The target is a bacterial CdiA-CT RNase A domain-containing protein from Enterobacterales.

Target sequence: MKIWGHAIRGHVGKINAQLLARFEADPKIRASSTFTDMKTADWAIGNGVAANQDKISAFMAGSDTRIILNYESSTNIGRVIYKGQTKSIDSNKVVIVIDKDPLMPNGYRIQTAYPR

Starting antibody Fv, numbered sequentially along each chain (H: heavy, L: light; target residues have no prefix): VH: EVQLQESGPSLVKPSQTLSLTCSVTGDSVSSGDWSWIRKFPGNKLEYMGYIFSKGLPIYHPSLKSRISITRDTSKNQYYLQLNSVTTEDTATYYCARLDKGYWGQGTSVTVSS VL: DIVLTQSPATLSVTPGDSVSLSCRASQSLSDYLHWYQQKSHESPRLLIKYVSESLSGIPSRFSGSGSGTDFTLSINSVETEDFGMYFCQQSKDLPLTFGGGTKLEIK

The predicted pose of the binder on its target:
């Protein structure tokens, strides 16, 4: 819980100017997004992990070291700006990237997460 | 409360297989992550790989073709096999539960003819 | 693989000196940088995890700082039991990697 707060900090509570600046900093990205706030991010990620337990269990049993999970919330959890646009769109969809990590009690960590 | 202890030969000839055992007490090898790490002469540490309680092992890419990490839950032990050793495999070998900070005392292995 | 470069390779100091040990990463680690101490004939001992989080029982003279690719372990007023090897270790990506170490020795 604490550790993923640091990992997702760049995707939480950002204003549109900050989201737009990311396209200049990394021209390869197609979207720039933010969770509404840390409480919303924590809730969305927690629910996304819970909804994907079967996939996580299969991932931990296999040989891949990274899995990308998707979760669709019943409510909006953040905003996305697509490349070429200046206005954000509300989003209820969350991407969660999980890496295997033998220093974590459960053997994995949230590497990053963001709305899309 | 948790103890890890490495055991195995201290001398192995080149081209042979190095086989080590980690005996665990106070915790279960069927839970968590169980690692092998080695320290070369000159104090360089190398993470070799680990086995997750319900998963396949994950290996350092440079060792993947010749390493095997396995476990035996009935004996509460896990194992390292390193095939086709050379003198460059001379090191002190440690077993560890990294998330809890538990390390064995280490076992010195020399590869020499 | 993420390369960790520790400097200096050796630090010779007198007990009571304060020192700083450097660890530089080949790419950003976020917070996934840890520090170990290893004295002669002992196993590595975890001092600091996640850049600055001290483990229970670690003397307060040890502290960690840094961000991105540059990290520091500080020892305020070195004591005789502190001499030995210090390693940084990253858990950002697999495989886990260690720095080459800094030897802290008595002058």
């Amino acid at each position: 819980m604490k550790i993923w707060g640091h990992a997702i900090r760049g995707h939480v509570g950002k204003i549109n100017a900050q989201l737009l600046a990311r396209f200049e900093a990394d021209p390869k990205i197609r979207a720039s997004s933010t969770f509404t706030d840390m409480k919303t991010a924590d809730w969305a990620i927690g629910n996304g992990v819970a909804a994907n337990q079967d996939k996580i269990s299969a991932f931990m049993a296999g040989s891949d070291t990274r899995i990308i999970l998707n979760y669709e919330s019943s409510t909006n959890i953040g905003r996305v700006i697509y490349k070429g646009q200046t206005k954000s769109i509300d989003s209820n969809k969350v991407v969660i990237v999980i890496d295997k990590d033998p220093l974590m009690p459960n053997g994995y960590r949230i590497q990053t997460a963001y709305p899309r | 409360e948790v103890q890890l202890q490495e055991s195995g030969p201290s001398l192995v000839k080149p081209s042979q297989t190095l086989s080590l055992t980690c005996s665990v007490t106070g915790d279960s090898v069927s839970s968590g992550d169980w690692s092998w790490i080695r320290k070369f002469p000159g104090n360089k540490l190398e993470y070799m790989g680990y086995i997750f309680s319900k998963g396949l092992p994950i290996y350092h890419p440079s060792l993947k073709s010749r390493i095997s990490i396995t476990r035996d839950t009935s004996k509460n032990q896990y194992y390292l096999q390193l095939n086709s050793v050379t003198t460059e495999d001379t090191a002190t070998y440690y077993c560890a539960r990294l998330d809890k900070g538990y390390w064995g005392q280490g076992t010195s292995v020399t590869v020499s003819s | 693989d993420i390369v960790l470069t520790q400097s200096p390779a050796t630090l010779s100091v007198t007990p009571g000196d304060s020192v700083s040990l450097s660890c530089r990463a080949s790419q950003s680690l976020s917070d996934y940088l840890h520090w170990y101490q290893q004295k002669s004939h002992e196993s590595p001992r975890l001092l600091i995890k996640y850049v600055s989080e001290s483990l229970s029982g670690i003397p307060s003279r040890f502290s960690g700082s840094g961000s991105g690719t540059d990290f520091t372990l500080s020892i305020n007023s070195v004591e005789t039991e502190d001499f030995g090897m210090y390693f940084c270790q990253q858990s950002k990506d697999l495989p886990l990697t260690f720095g080459g170490g800094t030897k802290l020795e008595i002058k």

All structures and binding effects here are computed predictions, not measurements.

## Trial 1

H:G55V, H:L98P and L:Y50F together give a large predicted loss. In the starting design, H:G55 in CDR-H2 grazes target M60 and A61, H:L98 in CDR-H3 rests against L103, and L:Y50 in CDR-L2 meets I3. The variant cannot be placed reliably on the target. Replacing glycine and introducing proline can both restrict a loop, but the cause is unresolved.

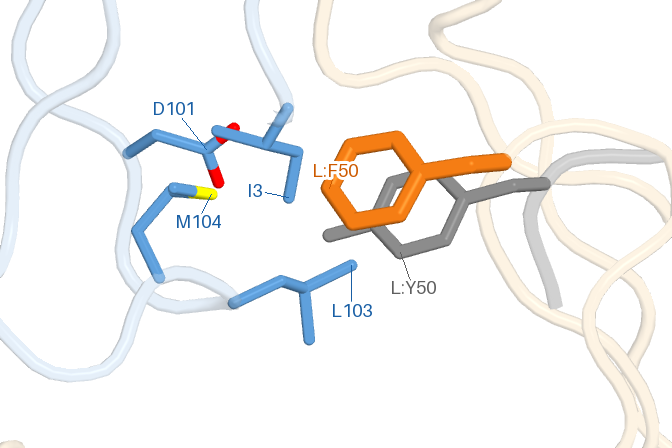
L:Y50F near target I3, D101, L103 and M104, with the old side chain gray, the new one orange and target residues blue. Only one of the repeated predictions is pictured each time, with dashes for its possible hydrogen bonds; only those that persist from model to model count as bonds in the text.

## Trial 2

H:D99S with L:L94H brings a large predicted gain, and this design becomes the current lead. In CDR-H3, aspartate lay against target L103 and M104; serine keeps the L103 contact and may help by removing a charge from these nonpolar neighbors. In CDR-L3, histidine retains leucine's contact with T65 and adds a hydrogen bond to the target K100 backbone. Nearby, L:K92 reaches Q111 and L:D93 forms a salt bridge with R66. Either swap could account for the gain.

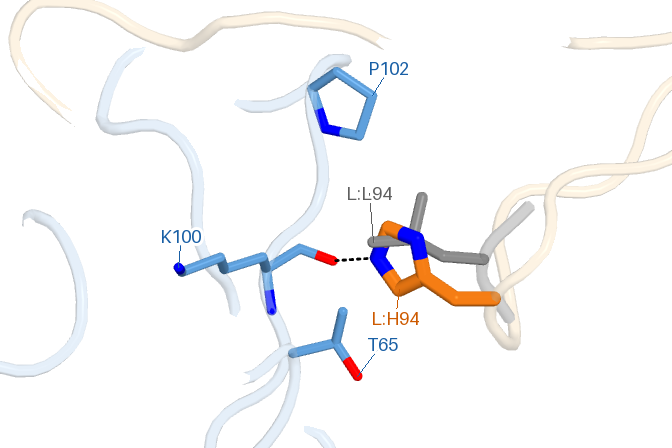
L:L94H with target T65, K100 and P102.

## Trial 3

Combining H:F52L, H:L98A, H:K100L and L:H94L produces a large predicted loss. H:F52 in CDR-H2 spans target M60, N106 and G107, whereas leucine touches M60 and K100. Reverting L:H94 removes its hydrogen bond, and the R66 salt bridge and Q111 contact also go. H:A98 sits against L103, and H:100 makes no lasting contact in either form. New hydrogen bonds to the target backbone elsewhere apparently do not compensate.

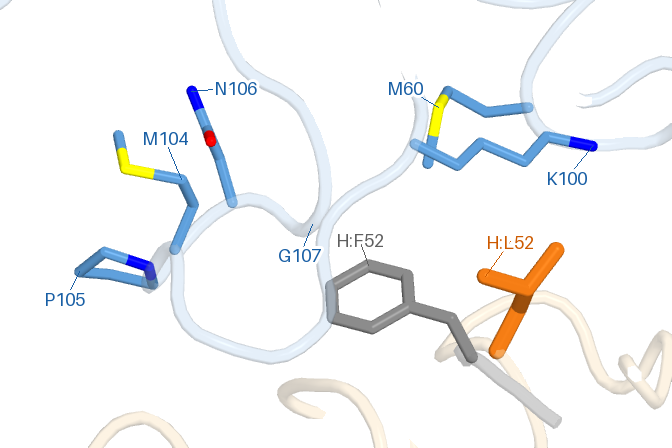
H:F52L with target M60, K100, N106 and G107.

## Trial 4

The predicted loss is large for H:L56V, L:D31N, L:S91I and L:D93I. H:V56 preserves the backbone hydrogen bond to target A61, and L:I91 the one to R109. L:N31 in CDR-L1 only brushes H6, which aspartate contacted more fully. L:I93 gives up the R66 salt bridge, though it also removes a like charge near target D99. The weaker contacts may contribute, as may the extra bulk at L:91.

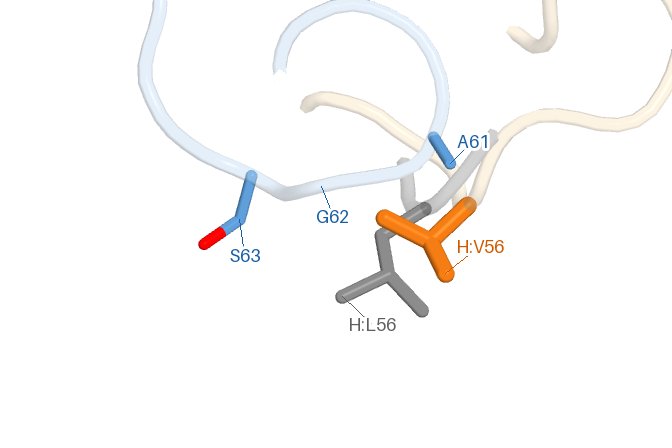
H:L56V with target A61, G62 and S63.

## Trial 5

H:F52L, H:P57I, H:L98V and H:S99L lead to a large predicted loss. In the current lead, H:F52 covers target M60, N106 and G107, H:P57 skims S63, and H:L98 and H:S99 adjoin L103. No dependable binding arrangement emerges for the variant, so its contacts cannot explain the result.

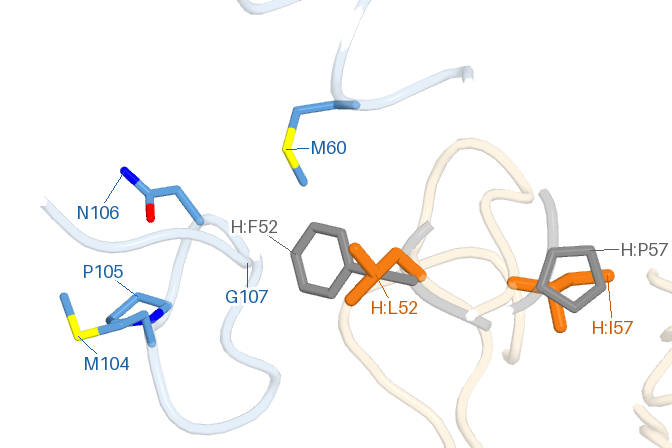
H:F52L and H:P57I near target M60, P105, N106 and G107.

## Trial 6

A large predicted loss follows H:D33V, H:S53G, H:P57K and L:D31S. H:D33 in CDR-H1 normally meets target P102 and L:D31 meets H6, while H:S53 and H:P57 make little or no contact. The variant's position on the target is too uncertain to single out a swap.

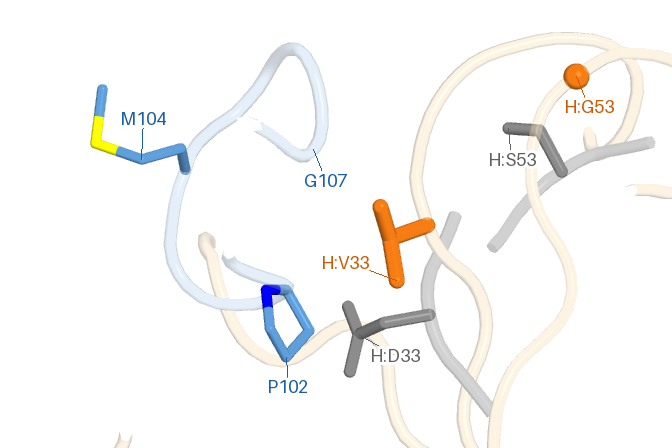
H:D33V and H:S53G near target P102, M104 and G107.

## Trial 7

H:L56M, L:Y50H and L:S91T leave predicted binding about the same, and the current lead stays. Methionine keeps the A61 backbone bond and the contacts with target G62 and S63. L:H50 gives up tyrosine's hydrogen bond to the L103 backbone and most of its contact with M104. L:T91 keeps the R109 bond, touches L103 and adds a hydrogen bond to D101, so the two swaps may offset each other. L:H94 also loses its bond to target K100, suggesting that this bond is dispensable.

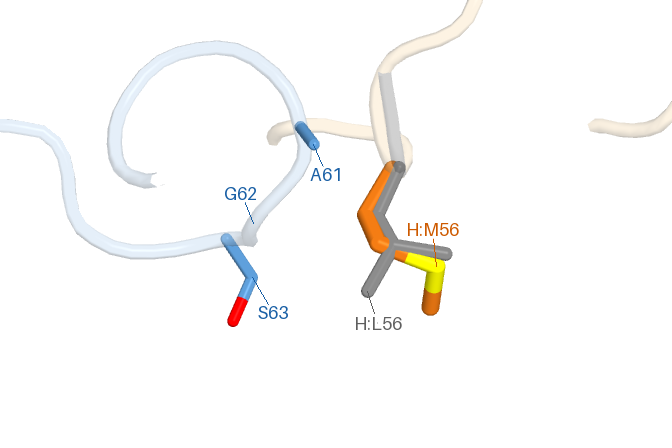
H:L56M with target A61, G62 and S63.

## Trial 8

With H:F52L, H:L56G and L:H94L, the result is a predicted loss. H:L52 touches target K100 and G107 but leaves M60 and N106. H:G56 still bonds to the A61 backbone, which requires no side chain, but drops the G62 and S63 contacts. As in trial 3, the return to L:L94 comes with the loss of the K100 hydrogen bond and the R66 salt bridge.

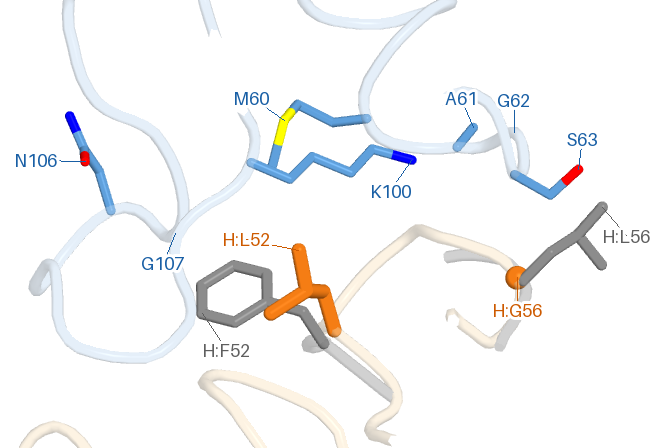
H:F52L and H:L56G with target M60, A61, G62, S63, K100 and G107.

## Trial 9

H:F52L, H:L56G, L:K92Q and L:H94L yield a large predicted loss. H:L52 and H:G56 now only graze the target, and the A61 bond is gone. L:Q92 keeps the backbone bond to R109 but misses Q111, L:L94 retains only T65, and L:L96 leaves P102. L:K92Q is the sole difference from trial 8, so it appears to deepen the loss in this background.

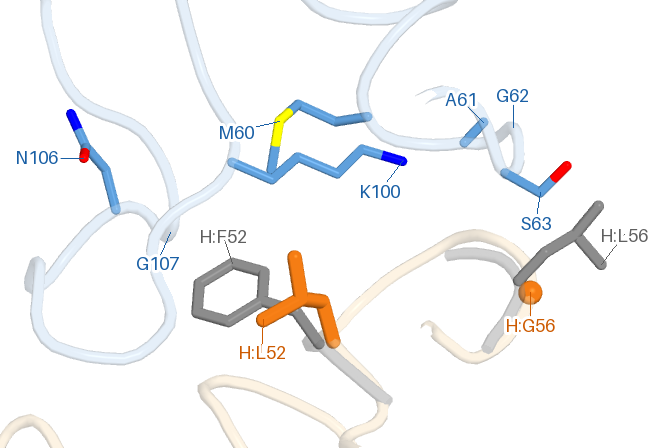
H:F52L and H:L56G with target M60, A61, G62 and G107.

## Trial 10

The pair H:F52N and H:S53P shows a predicted loss. Asparagine trades the ring's broad contact for a hydrogen bond to the target M60 backbone. H:K54 settles against M60 and A61, while H:L56 still touches A61 but loses its backbone bond. H:53 stays clear of the target in both forms, so any harm from proline would probably act through loop shape.

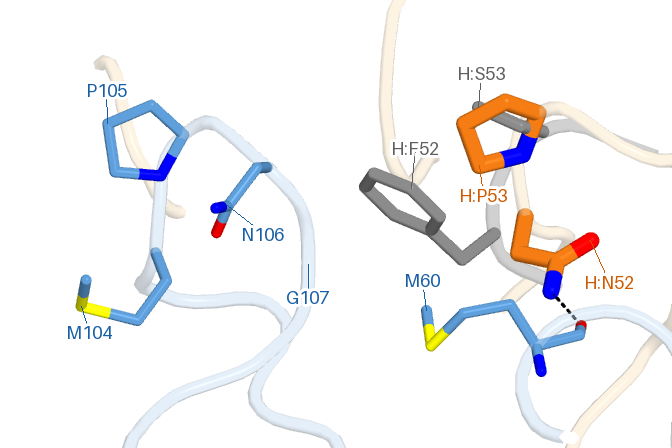
H:F52N and H:S53P near target M60, N106 and G107.

## Trial 11

Four positively charged swaps, H:D33R, H:G55R, H:I58K and L:Y50R, cause a large predicted loss. The original residues face target P102, M60/A61, S63/T65/K100 and L103/M104, respectively. The variant has no trustworthy modelled placement. Long charged side chains plausibly suit these largely nonpolar contacts poorly, and H:K58 could repel target K100.

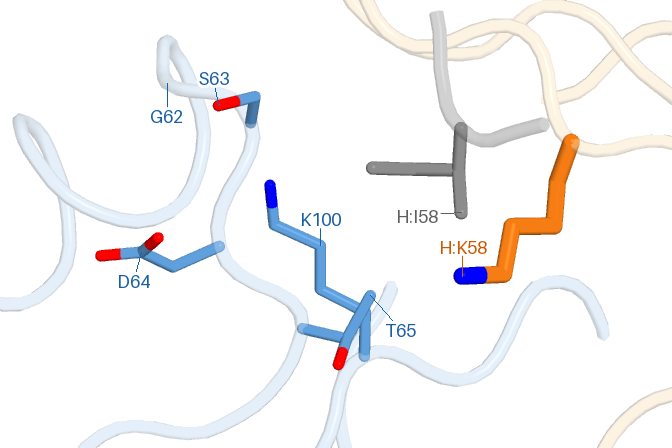
H:I58K near target S63, D64, T65 and K100.

## Trial 12

For L:D31N, L:Q89R and L:D93W, the outcome is a large predicted loss. The swaps remove the acids facing target H6 and R66 and put arginine where L:Q89 lightly touches L103. How the variant would dock is unclear, so crowding by the larger side chains is only one possible cause.

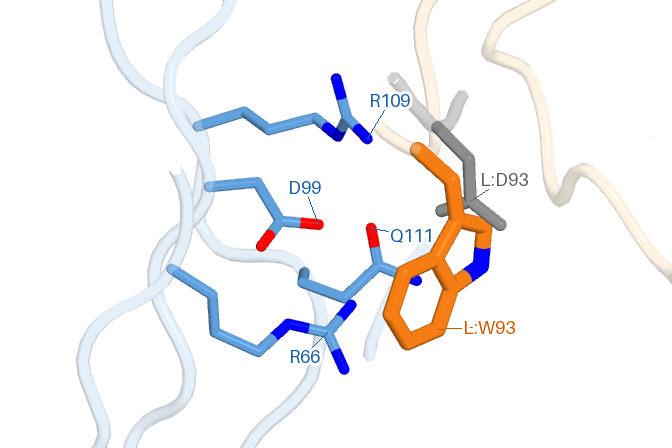
L:D93W near target R66, D99, R109 and Q111.

## Trial 13

H:D33S plus H:G55N results in a large predicted loss. Serine keeps the contact with target P102. Asparagine fits more closely than glycine against M60 and A61 and adds a hydrogen bond to the M60 backbone. These contacts do not explain the loss. CDR-H2 may need glycine's backbone freedom here, which would also fit trials 1 and 11.

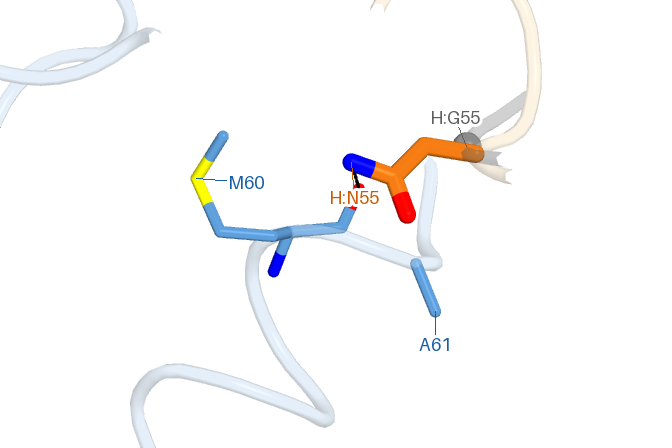
H:G55N with target M60 and A61.

## Trial 14

H:F52S and L:S91V amount to a large predicted loss. They remove the ring lying on target M60, N106 and G107, and the hydroxyl at a position whose backbone bonds to R109. The modelled complex is too uncertain to show new contacts. Valine and isoleucine at L:91 both accompany losses while threonine does not, hinting that the hydroxyl matters.

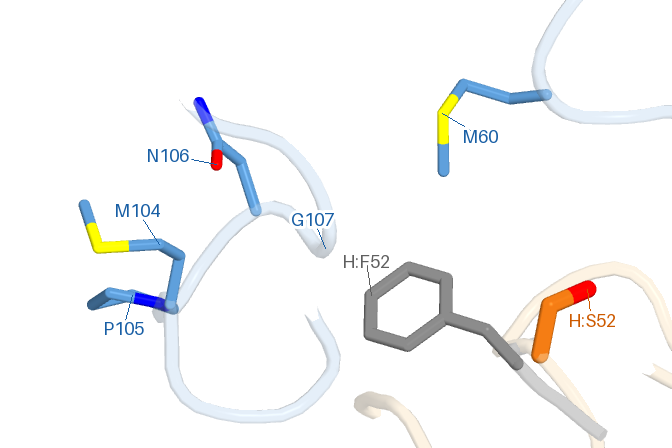
H:F52S near target M60, N106 and G107.

## Trial 15

H:L56G, H:L98N, L:D31E and L:K92Q deliver a predicted gain, and all four enter the current lead. H:G56 and L:Q92 keep their backbone bonds to target A61 and R109 but shed the contacts with G62, S63 and Q111. H:N98 lies closer against L103 than leucine did, while L:E31 only skims H6.

Elsewhere, L:Y50 gains contact with L103 and a hydrogen bond to the M104 backbone, and L:S91 bonds to D101. This closer fit may outweigh the loss of the R66 salt bridge and of H:F52's contact with M60. H:L56G and L:K92Q were both in trial 9, so their value may depend on the accompanying swaps.

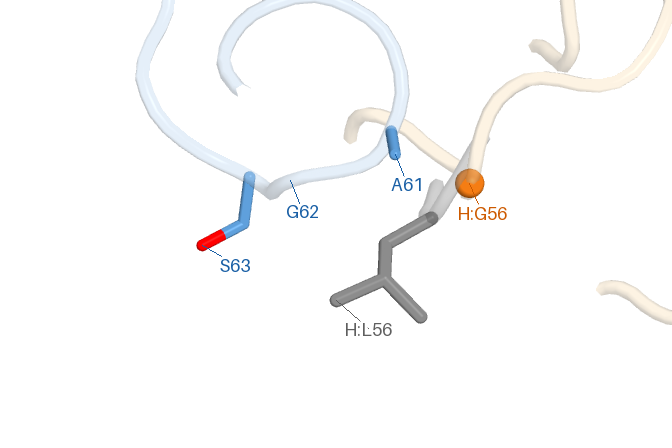
H:L56G with target A61, G62 and S63.

## Trial 16

A predicted gain comes from H:D33V, H:F52N and H:P57I, which are carried into the current lead. Valine keeps the contact with target P102, offering its ring a nonpolar partner, and framework H:Y47 joins in. H:N52 leaves phenylalanine's contacts with P105, N106 and G107 to touch M60 and hydrogen-bond to its backbone. H:I57, like proline, only brushes G62 and S63.

As in trial 10, H:K54 moves against M60 and A61 and the H:56 bond to A61 disappears; H:N98 also loses its L103 contact. Each of these swaps appeared earlier in a losing combination, and none can be credited alone.

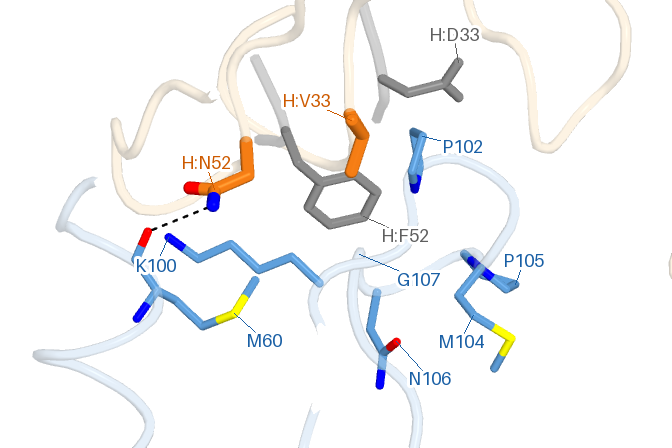
H:F52N and H:D33V with target M60, P102, P105, N106 and G107.

## Trial 17

Making H:N52L, H:K54G and L:H94Y gives a predicted loss. Leucine touches target M60, K100 and G107, but its side chain cannot supply asparagine's hydrogen bond. Glycine removes most of the H:54 contact with M60 and A61, while tyrosine rests on T65 as histidine did. A looser hold on M60 and A61 is a plausible explanation.

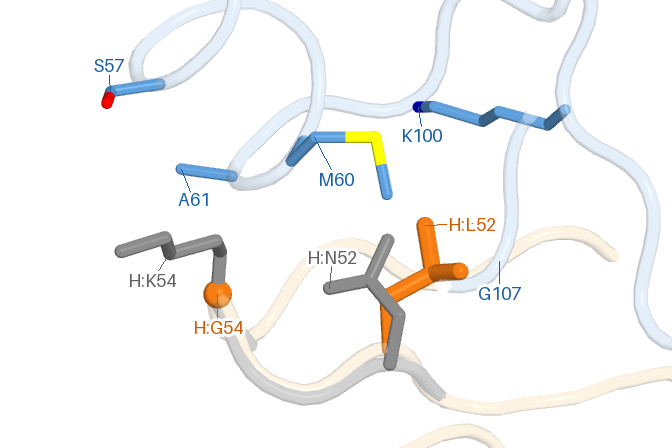
H:N52L and H:K54G with target M60, A61, K100 and G107.

## Trial 18

Predicted binding is essentially unchanged by H:K54T and L:E31T, so neither is kept. H:T54 preserves the contacts with target M60 and A61 and hydrogen-bonds to both backbones, while L:T31 loses touch with H6. The effects may cancel, or both may be small.

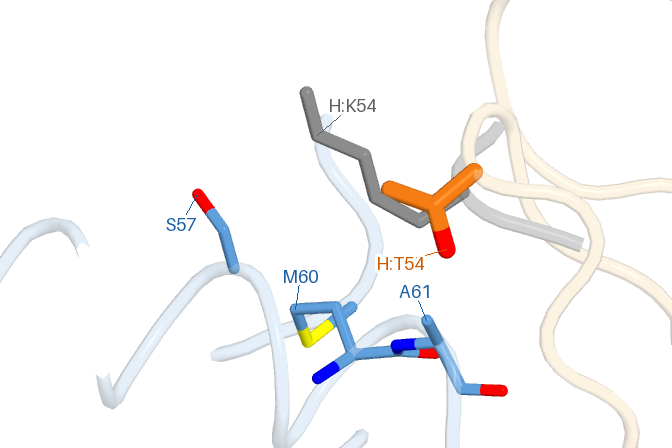
H:K54T with target S57, M60 and A61.

## Best design

The design from trial 16 is the best overall, with a large predicted gain over the start and a confidently modelled interface. It carries H:D33V, H:F52N, H:L56G, H:P57I, H:L98N, H:D99S, L:D31E, L:K92Q and L:L94H.

Final sequence: VH: EVQLQESGPSLVKPSQTLSLTCSVTGDSVSSGVWSWIRKFPGNKLEYMGYINSKGGIIYHPSLKSRISITRDTSKNQYYLQLNSVTTEDTATYYCARNSKGYWGQGTSVTVSS VL: DIVLTQSPATLSVTPGDSVSLSCRASQSLSEYLHWYQQKSHESPRLLIKYVSESLSGIPSRFSGSGSGTDFTLSINSVETEDFGMYFCQQSQDHPLTFGGGTKLEIK

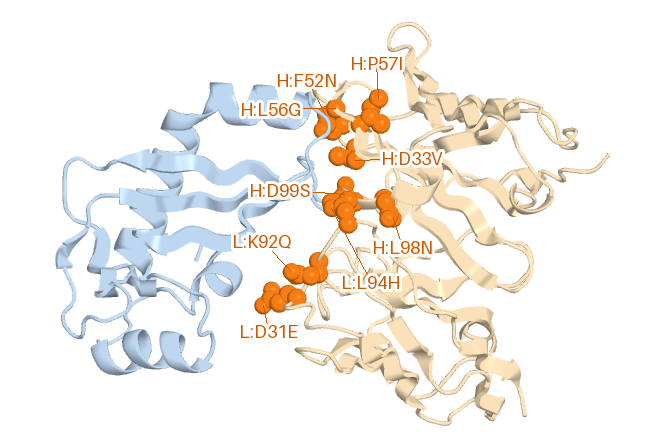
The whole final complex, with the target pale blue, the binder pale orange and side chains that differ from the start as orange spheres.

## What the target wants

The predictions favor close, uncharged contacts around the target loop from D101 to M104. Nonpolar and aromatic side chains at H:V33, H:Y47, H:Y50 and L:L96 surround P102, while H:S99, L:H34 and L:Y50 meet L103. Hydroxyl-bearing L:Y50 and L:S91 bond to D101, and L:Y50 and L:K49 bond to the loop's backbone.

At target M60 and A61, the favored arrangement has hydrogen bonds from H:N52 and the H:G56 backbone to M60, a lysine or threonine at H:54, and glycine kept at H:55. H:I58 covers S63, T65 and K100, and histidine is the preferred partner for T65 at L:94. Target R109 is held by L:Y32 and the backbones of L:91 and L:92. The R66 salt bridge appears optional.

The predictions argue against leucine at H:52, replacing H:G55, branched nonpolar residues at L:91, large hydrophobic residues at L:93 and clusters of added positive charge. All were tested alongside other swaps, so these cautions are inferred from combinations.